Tuning a minibinder against a PARP catalytic domain-containing protein

The target is a PARP catalytic domain-containing protein from Clupeocephala, possibly just one domain of it: LSGNNFSVFGNYDKTYVMYHGTTSSSAQSILKSGFKQSSGGMLGRGVYLSRDLEKASRYPIDLDEHLRVVIKVKVRVGKVKAIDCQNHPLQKTWHDKGYDTAWVPPNCGMVKSGLEENCVWDPERIKIIDTIKPKPFSSPAT

The starting design is a 65-residue minibinder: MITVDDIVNVIEMLLKKGVITPEDALALLEYFRKNGSKNGFSKDDIDYLEYTYYMLKDEIEEEKQ

Predicted starting complex, target first:
Amino acid sequence: LSGNNFSVFGNYDKTYVMYHGTTSSSAQSILKSGFKQSSGGMLGRGVYLSRDLEKASRYPIDLDEHLRVVIKVKVRVGKVKAIDCQNHPLQKTWHDKGYDTAWVPPNCGMVKSGLEENCVWDPERIKIIDTIKPKPFSSPAT
Amino acid sequence: MITVDDIVNVIEMLLKKGVITPEDALALLEYFRKNGSKNGFSKDDIDYLEYTYYMLKDEIEEEKQ
Repeated sequence: LSGNNFSVFGNYDKTYVMYHGTTSSSAQSILKSGFKQSSGGMLGRGVYLSRDLEKASRYPIDLDEHLRVVIKVKVRVGKVKAIDCQNHPLQKTWHDKGYDTAWVPPNCGMVKSGLEENCVWDPERIKIIDTIKPKPFSSPAT
Repeated sequence: MITVDDIVNVIEMLLKKGVITPEDALALLEYFRKNGSKNGFSKDDIDYLEYTYYMLKDEIEEEKQ
């Protein structure tokens, strides 16, 4: 019951496993050349990553499942800024204020699904661990 | 003065020694997050507590499966 070593503790580098859903062709490019910042998005420029494999598995939307790839990564998040409402003063300027990762907490009203999201400014903080198949989308579970 | 890192380190020690449960650790993180401004924690400290809370919660859920 107790005495377990949880990776969240003793994590001096603050490194976490996250997921990125993409196309097979984009995954190929990422594997060869590394991640690149998106040109935009809800949190501005950066690499968008989720702790939730199911969420990552849904992207890109409207693509056949066999064309989707999920990239499993380790991310050294650095200084995190929680962006917990629309029109947050730092929603797109968090990096200019010295933060390394912007985080949308779960169920804060910014993401319709209620799932969390991370936007990491510097692609060099992201180390690719594996590529995996997305979780099948068949029937809802709780 | 007690820092947010001191709190997280104490929670880790108590959990590792079996003094508290993982669910107790979540409750303590939530308590300090909710009461952080009264204890002089910065917004950055509070964000760190919240991030730590959700990361621990995810690990606990993974262990139950």

At the outset, binder helix 3 lies across target strands bearing Tyr16, Val80 and Trp103, bordered by the target's charged Lys14, Arg51, Lys79 and Lys81. Nearby, a target loop presents Phe6 and Phe9 to side chains from all three binder helices. Structures and binding outcomes here are computed predictions, not laboratory measurements.

Each candidate is made from the parent, the best design so far. Mutations are always in the binder.

Q: Binder Leu15 touches target Phe6 and Phe9, and Asp44 bonds with target Lys79 and Tyr99. Binder Tyr51 nestles among target Tyr16, Val77, Val80 and Trp103, hydrogen bonding to Asn118. Is Leu15Phe with Asp44Glu and Tyr51Phe a gain or a loss for binding?

A: A predicted loss, and no reliable bound arrangement emerges. Removing the hydroxyl that reaches target Asn118 may matter, but the mutations cannot be judged separately.

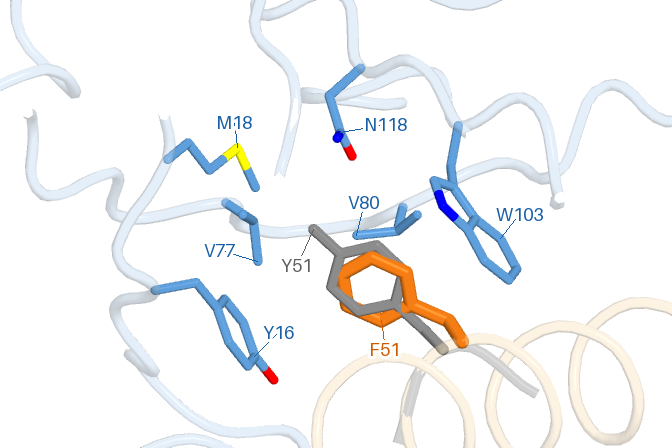
Tyr51Phe, with the old side chain gray, the new one orange, and target residues including Tyr16, Trp103 and Asn118 blue. In every panel, a dashed line is a polar contact in that particular model; only those that persist from model to model count as bonds in the text.

Q: Binder Glu50, in helix 3, rests against target Trp103. Is there any binding benefit from Glu50Trp?

A: Yes, a predicted benefit, and this candidate becomes the parent. Trp50 keeps the contact with target Trp103 and adds Ala82, Asp84 and Pro105. The broad ring probably covers more surface, and it also removes a negative charge near target Asp84.

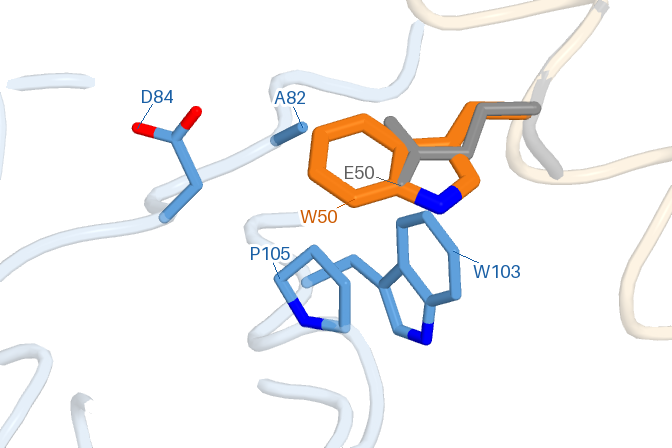
Glu50Trp with target Ala82, Asp84, Trp103 and Pro105.

Q: Binder Glu12, in helix 1, touches target Phe9 and hydrogen bonds to the Gly10 backbone. Binder Met55 meets target Val8, Tyr16 and Arg51, a turn beyond Tyr51. Would Glu12Gln, Tyr51Leu and Met55Phe make a stronger or weaker binder?

A: Weaker, by prediction. Gln12 preserves the old contacts, and Phe55 trades target Val8 for Met18. Leu51 loses target Val77 and Asn118, so a less well filled pocket is one possible cause.

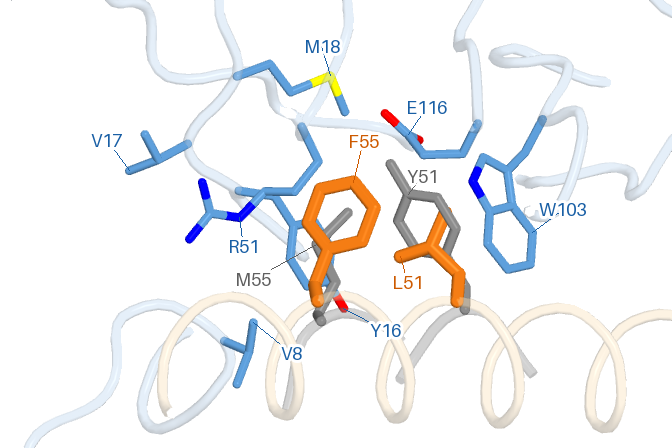
Tyr51Leu and Met55Phe with target Tyr16, Met18, Arg51 and Trp103.

Q: Binder Val8 and Glu12 lean on target Phe9, while Leu56 in helix 3 touches target Phe6, Val8 and Phe9. In your view, is Val8Met with Glu12Tyr and Leu56Pro a gain or a loss?

A: A large predicted loss. The binder shifts, and none of the new residues holds a lasting contact. Proline may distort helix 3, though the other mutations could share the blame.

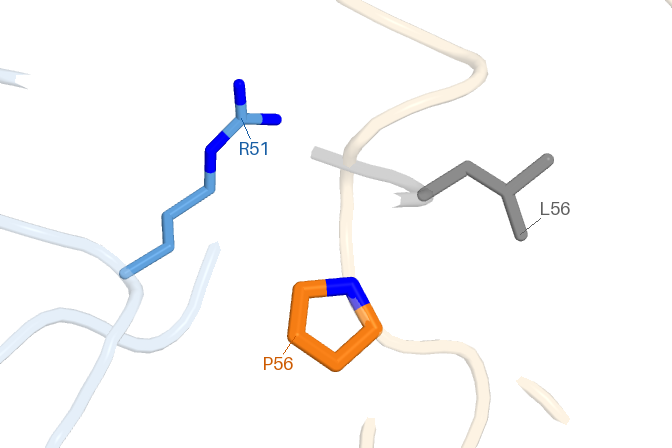
Leu56Pro with target Arg51, the old binder superimposed on the new pose.

Q: Binder Glu12 contacts target Phe9 and Gly10. In helix 3, Tyr54 lies against target Trp103 and Pro106, and Glu63 against target Phe6. Does binding benefit from Glu12Met, Tyr54Arg and Glu63Gln?

A: No, the set is a predicted liability. Arg54 retains the tyrosine's partners, but Met12 only grazes target Tyr16 and Gln63 has no settled contact. The binder moves and loses its salt bridge to target Lys79, a change that cannot be traced to one mutation.

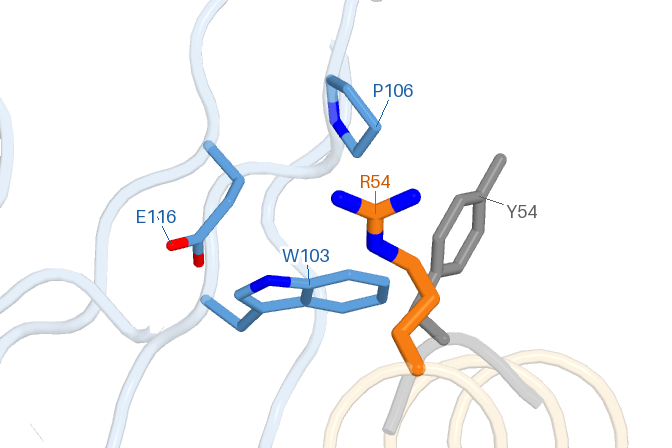
Tyr54Arg with target Trp103, Pro106 and Glu116.

Q: Binder Tyr51 occupies the pocket lined by target Tyr16, Val77, Val80 and Trp103. If Tyr51Lys alone is made, is the binder stronger or weaker?

A: Much weaker in the prediction, with no dependable placement on the target. A flexible, charged chain is probably a poor substitute for a ring in this largely nonpolar pocket.

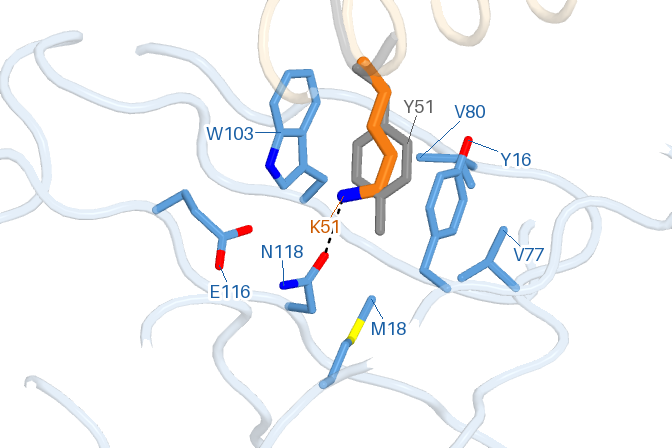
Tyr51Lys with target Tyr16, Val77, Val80, Trp103 and Asn118.

Q: Binder Glu12 sits by target Phe9, Tyr48 in helix 3 touches target Lys14, and Tyr51 fills its pocket. Do Glu12Lys, Tyr48Glu and Tyr51Ile add up to a gain or a loss?

A: A large computed loss. The complex is too uncertain for contacts to be read. Losing the ring at position 51 is a plausible cause, though not isolated here.

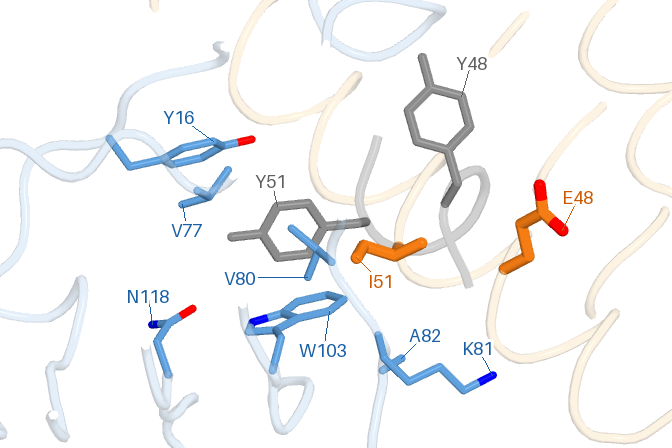
Tyr51Ile and Tyr48Glu with target Tyr16, Val80, Lys81 and Trp103.

Q: Near the binder's end, Glu63 touches target Phe6. Any binding benefit from Glu63Ile?

A: No benefit and no harm are predicted, so the parent stays. Ile63 also touches target Phe6, suggesting that a greasier side chain adds little at this edge.

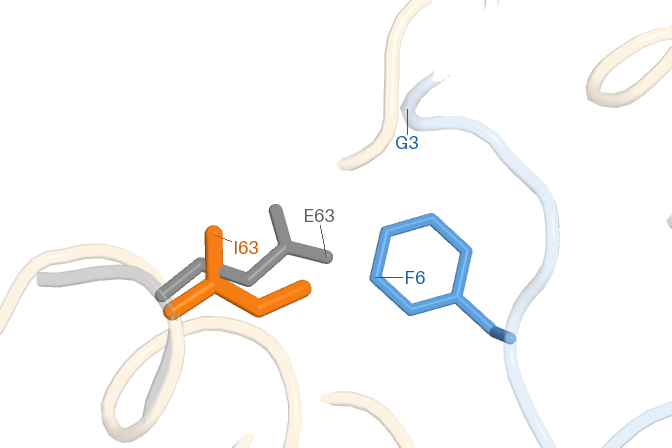
Glu63Ile with target Gly3 and Phe6.

Q: Binder Tyr51 reaches target Val77, Val80 and Asn118 as well as Tyr16 and Trp103. Would you call Tyr51Ile, on its own, a stronger or weaker binder?

A: Far weaker, as modelled. Ile51 keeps only target Tyr16 and Trp103. Being hydrophobic is apparently not enough, since the short, branched chain misses both valines and cannot supply the hydrogen bond.

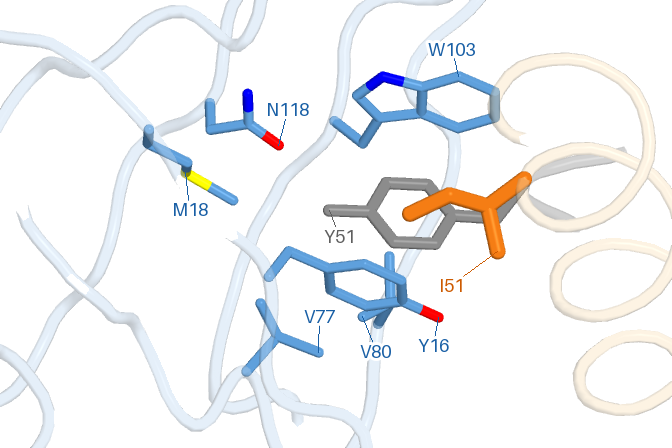
Tyr51Ile with target Tyr16, Val77, Val80, Trp103 and Asn118.

Q: Binder Glu12 rests on target Phe9 and bonds to the Gly10 backbone. Is Glu12Leu a gain or a loss?

A: Seemingly neither; the prediction is a wash. Leu12 merely brushes target Val8, Phe9 and Asn11. Binder Lys16 picks up target Phe9 as other loop contacts lapse, and the hydrogen bond appears dispensable.

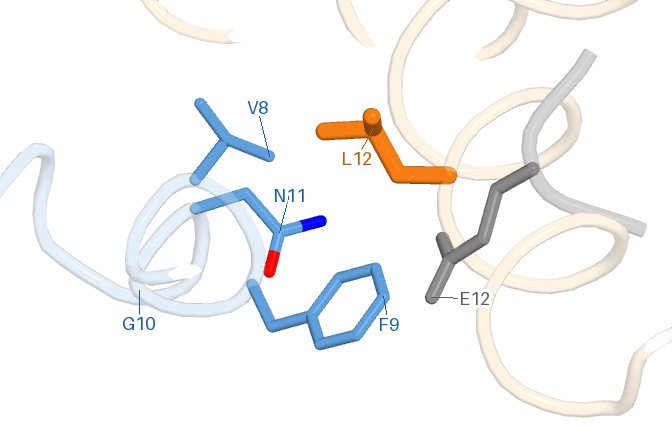
Glu12Leu with target Val8, Phe9, Gly10 and Asn11.

Q: Binder Trp50 covers target Ala82, Asp84, Trp103 and Pro105. Does Trp50Arg bring any binding benefit?

A: Neither benefit nor harm is expected, and Trp50 stays. Arg50 still touches target Trp103 and forms a salt bridge with Asp84, which may make up for the lost packing.

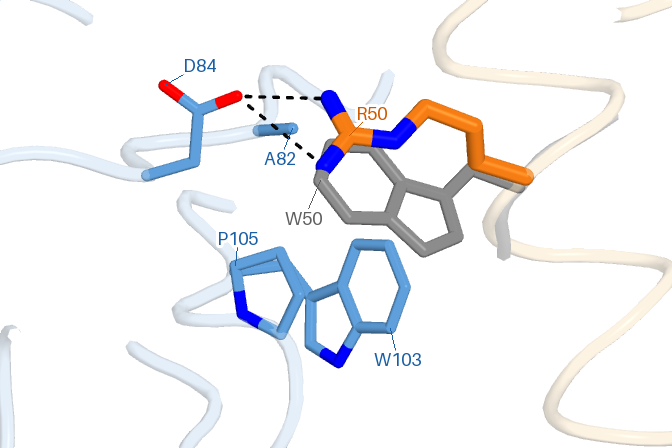
Trp50Arg with target Ala82, Asp84, Trp103 and Pro105.

Q: Gly18, in a binder loop, has no regular contact with the target. Would Gly18Ala make binding stronger or weaker?

A: Neither; predicted binding is comparable. The added methyl group only skims target Asn4, probably burying too little surface to matter.

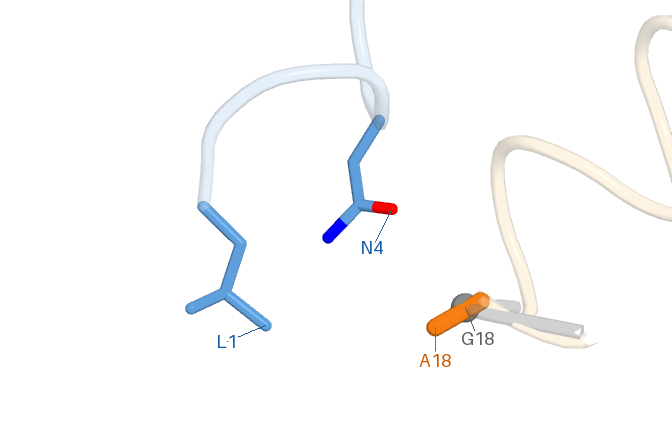
Gly18Ala with target Leu1 and Asn4.

Q: Binder Leu56 sits against target Phe6, Val8 and Phe9. Would you judge Leu56Arg a gain or a loss?

A: A predicted loss. Arg56 meets target Tyr16 instead, and the binder shifts, pulling its Val8 and Glu12 off target Phe9 and its Pro22 off target Phe6. A charge probably fits poorly in this nonpolar cluster.

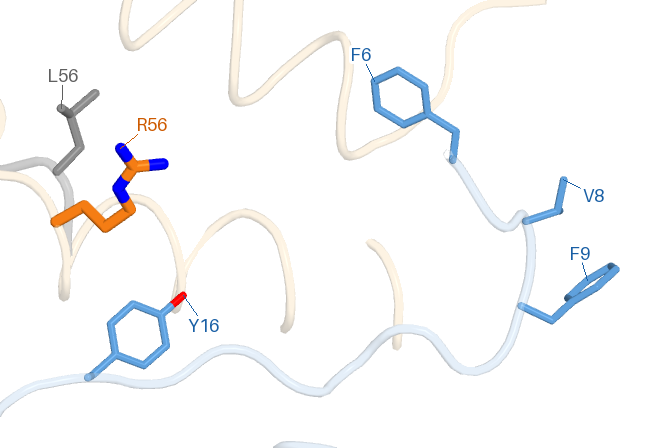
Leu56Arg with target Phe6, Val8, Phe9 and Tyr16.

Q: Binder Glu63 lies against target Phe6. Is any benefit to be had from Glu63Asp?

A: None is predicted, and no harm either. The shorter Asp63 scarcely reaches target Phe6, again suggesting that this contact contributes little.

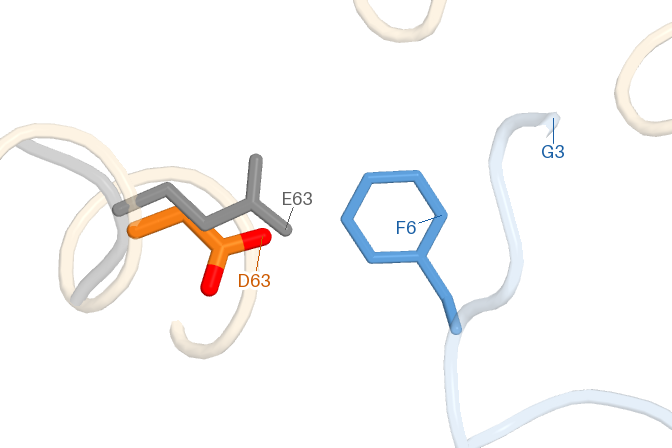
Glu63Asp with target Gly3 and Phe6.

Q: Binder Asp58, in helix 3, forms a salt bridge with target Arg51. If Asp58Lys is made, is the result a stronger or weaker binder?

A: Stronger, by prediction, and it becomes the parent. Lys58 lies along target Arg51 and forms a salt bridge with neighbouring Asp52. Its length probably lets it combine packing with a new charge pairing.

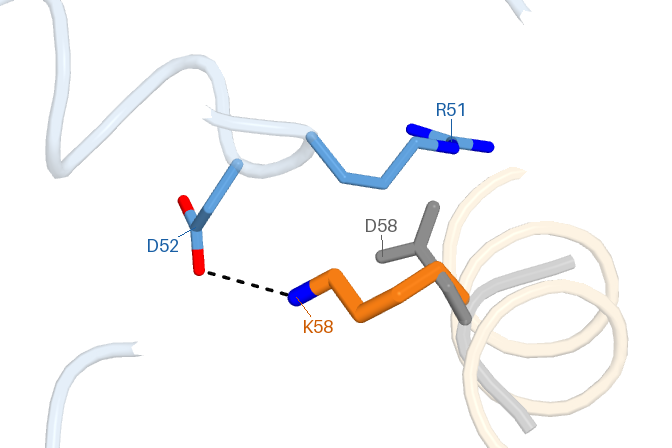
Asp58Lys with target Arg51 and Asp52.

Q: Binder Lys43, in helix 3, just reaches target Lys81. Is Lys43Glu a gain or a loss?

A: A computed wash, so Lys43 stays. Glu43 does form a salt bridge with target Lys81, and the contacts do not explain why this brings no gain.

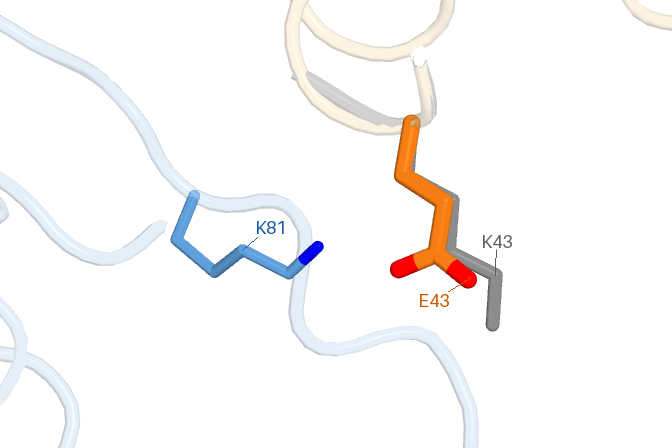
Lys43Glu with target Lys81.

Q: In binder helix 1, Ile7 makes no sustained target contact, and Leu15 touches target Phe6 and Phe9. Binder Tyr48 rests on target Lys14. Any binding benefit from Ile7Val, Leu15Phe and Tyr48Glu?

A: Yes, a predicted benefit, and all three are carried forward. Val7 stays out of the interface, Phe15 meets both target phenylalanines, and Glu48 forms a salt bridge with target Lys14, although binder Val8 and Leu56 lose target Phe9. Aromatic packing and charge pairing may both help, but neither is isolated. Leu15Phe and Tyr48Glu each also appear in an earlier losing candidate that replaces Tyr51, so a poor set need not condemn every member.

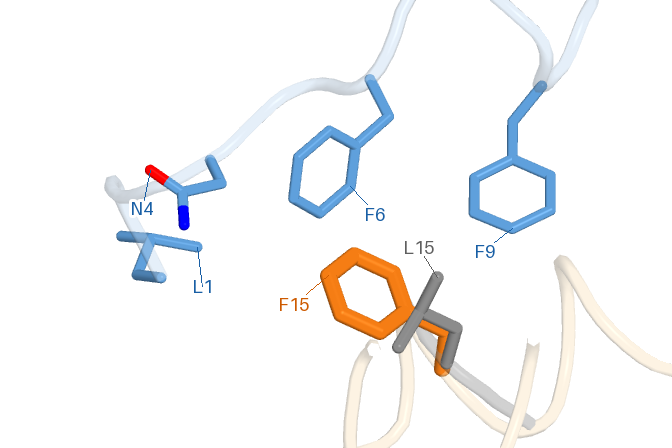
Leu15Phe with target Leu1, Asn4, Phe6 and Phe9.

Q: Binder Tyr51 fills its pocket, Glu62 forms a salt bridge with target Arg51, and Glu63 now only grazes target Phe6. Would Tyr51Val, Glu62Leu and Glu63Asp give a stronger or weaker binder?

A: Far weaker, as computed, with no trustworthy bound structure. Valine probably underfills the pocket as isoleucine does, and giving up the charge at position 62 may add to the cost.

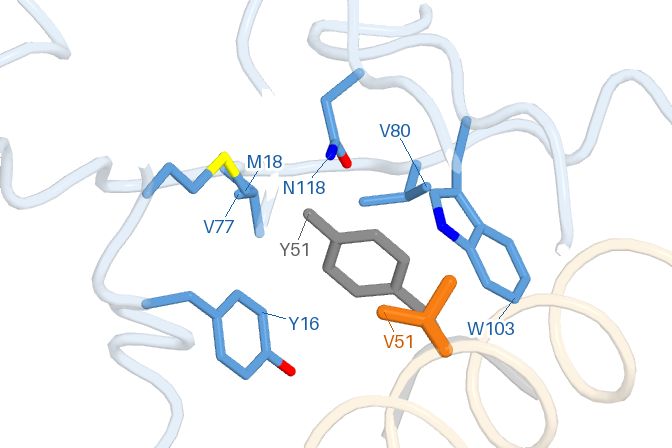
Tyr51Val with target Tyr16, Val77, Val80, Trp103 and Asn118.

The best design carries Ile7Val, Leu15Phe, Tyr48Glu, Glu50Trp and Asp58Lys. Its interface is modelled with confidence, and it is predicted to bind far better than the starting design.

Its sequence is: MITVDDVVNVIEMLFKKGVITPEDALALLEYFRKNGSKNGFSKDDIDELWYTYYMLKKEIEEEKQ

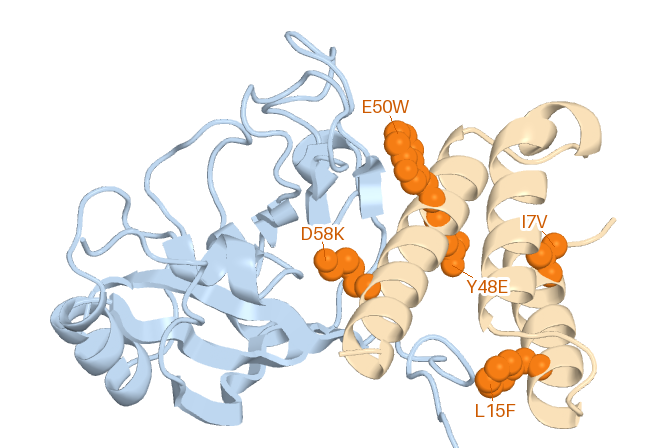
The final complex, with the target pale blue, the binder pale orange, and side chains that differ from the start as orange spheres.

Above all, the predictions favor tyrosine at binder position 51, where it packs among target Tyr16, Val77, Val80 and Trp103 and hydrogen bonds to Asn118. Every candidate that replaces it fares worse, although only lysine and isoleucine are tested alone. Position 50 suits a large side chain that reaches both target Trp103 and Asp84, with tryptophan and arginine doing about equally well. Binder Tyr54 and Met55 extend this packing, but neither is tested alone.

Around target Phe6 and Phe9, the predictions favor nonpolar partners, with leucine at binder position 56 and, in the best design, phenylalanine at 15. At the rim, they prefer lysine to aspartate at 58, facing target Asp52. The best design also sets acidic residues at 44, 47, 48 and 62 against target Lys79, Lys81, Lys14 and Arg51, respectively.

The single mutations tried at binder positions 12, 18, 43 and 63 make little predicted difference. The changes to avoid are short or charged side chains at 51, arginine at 56 and, probably, proline within helix 3.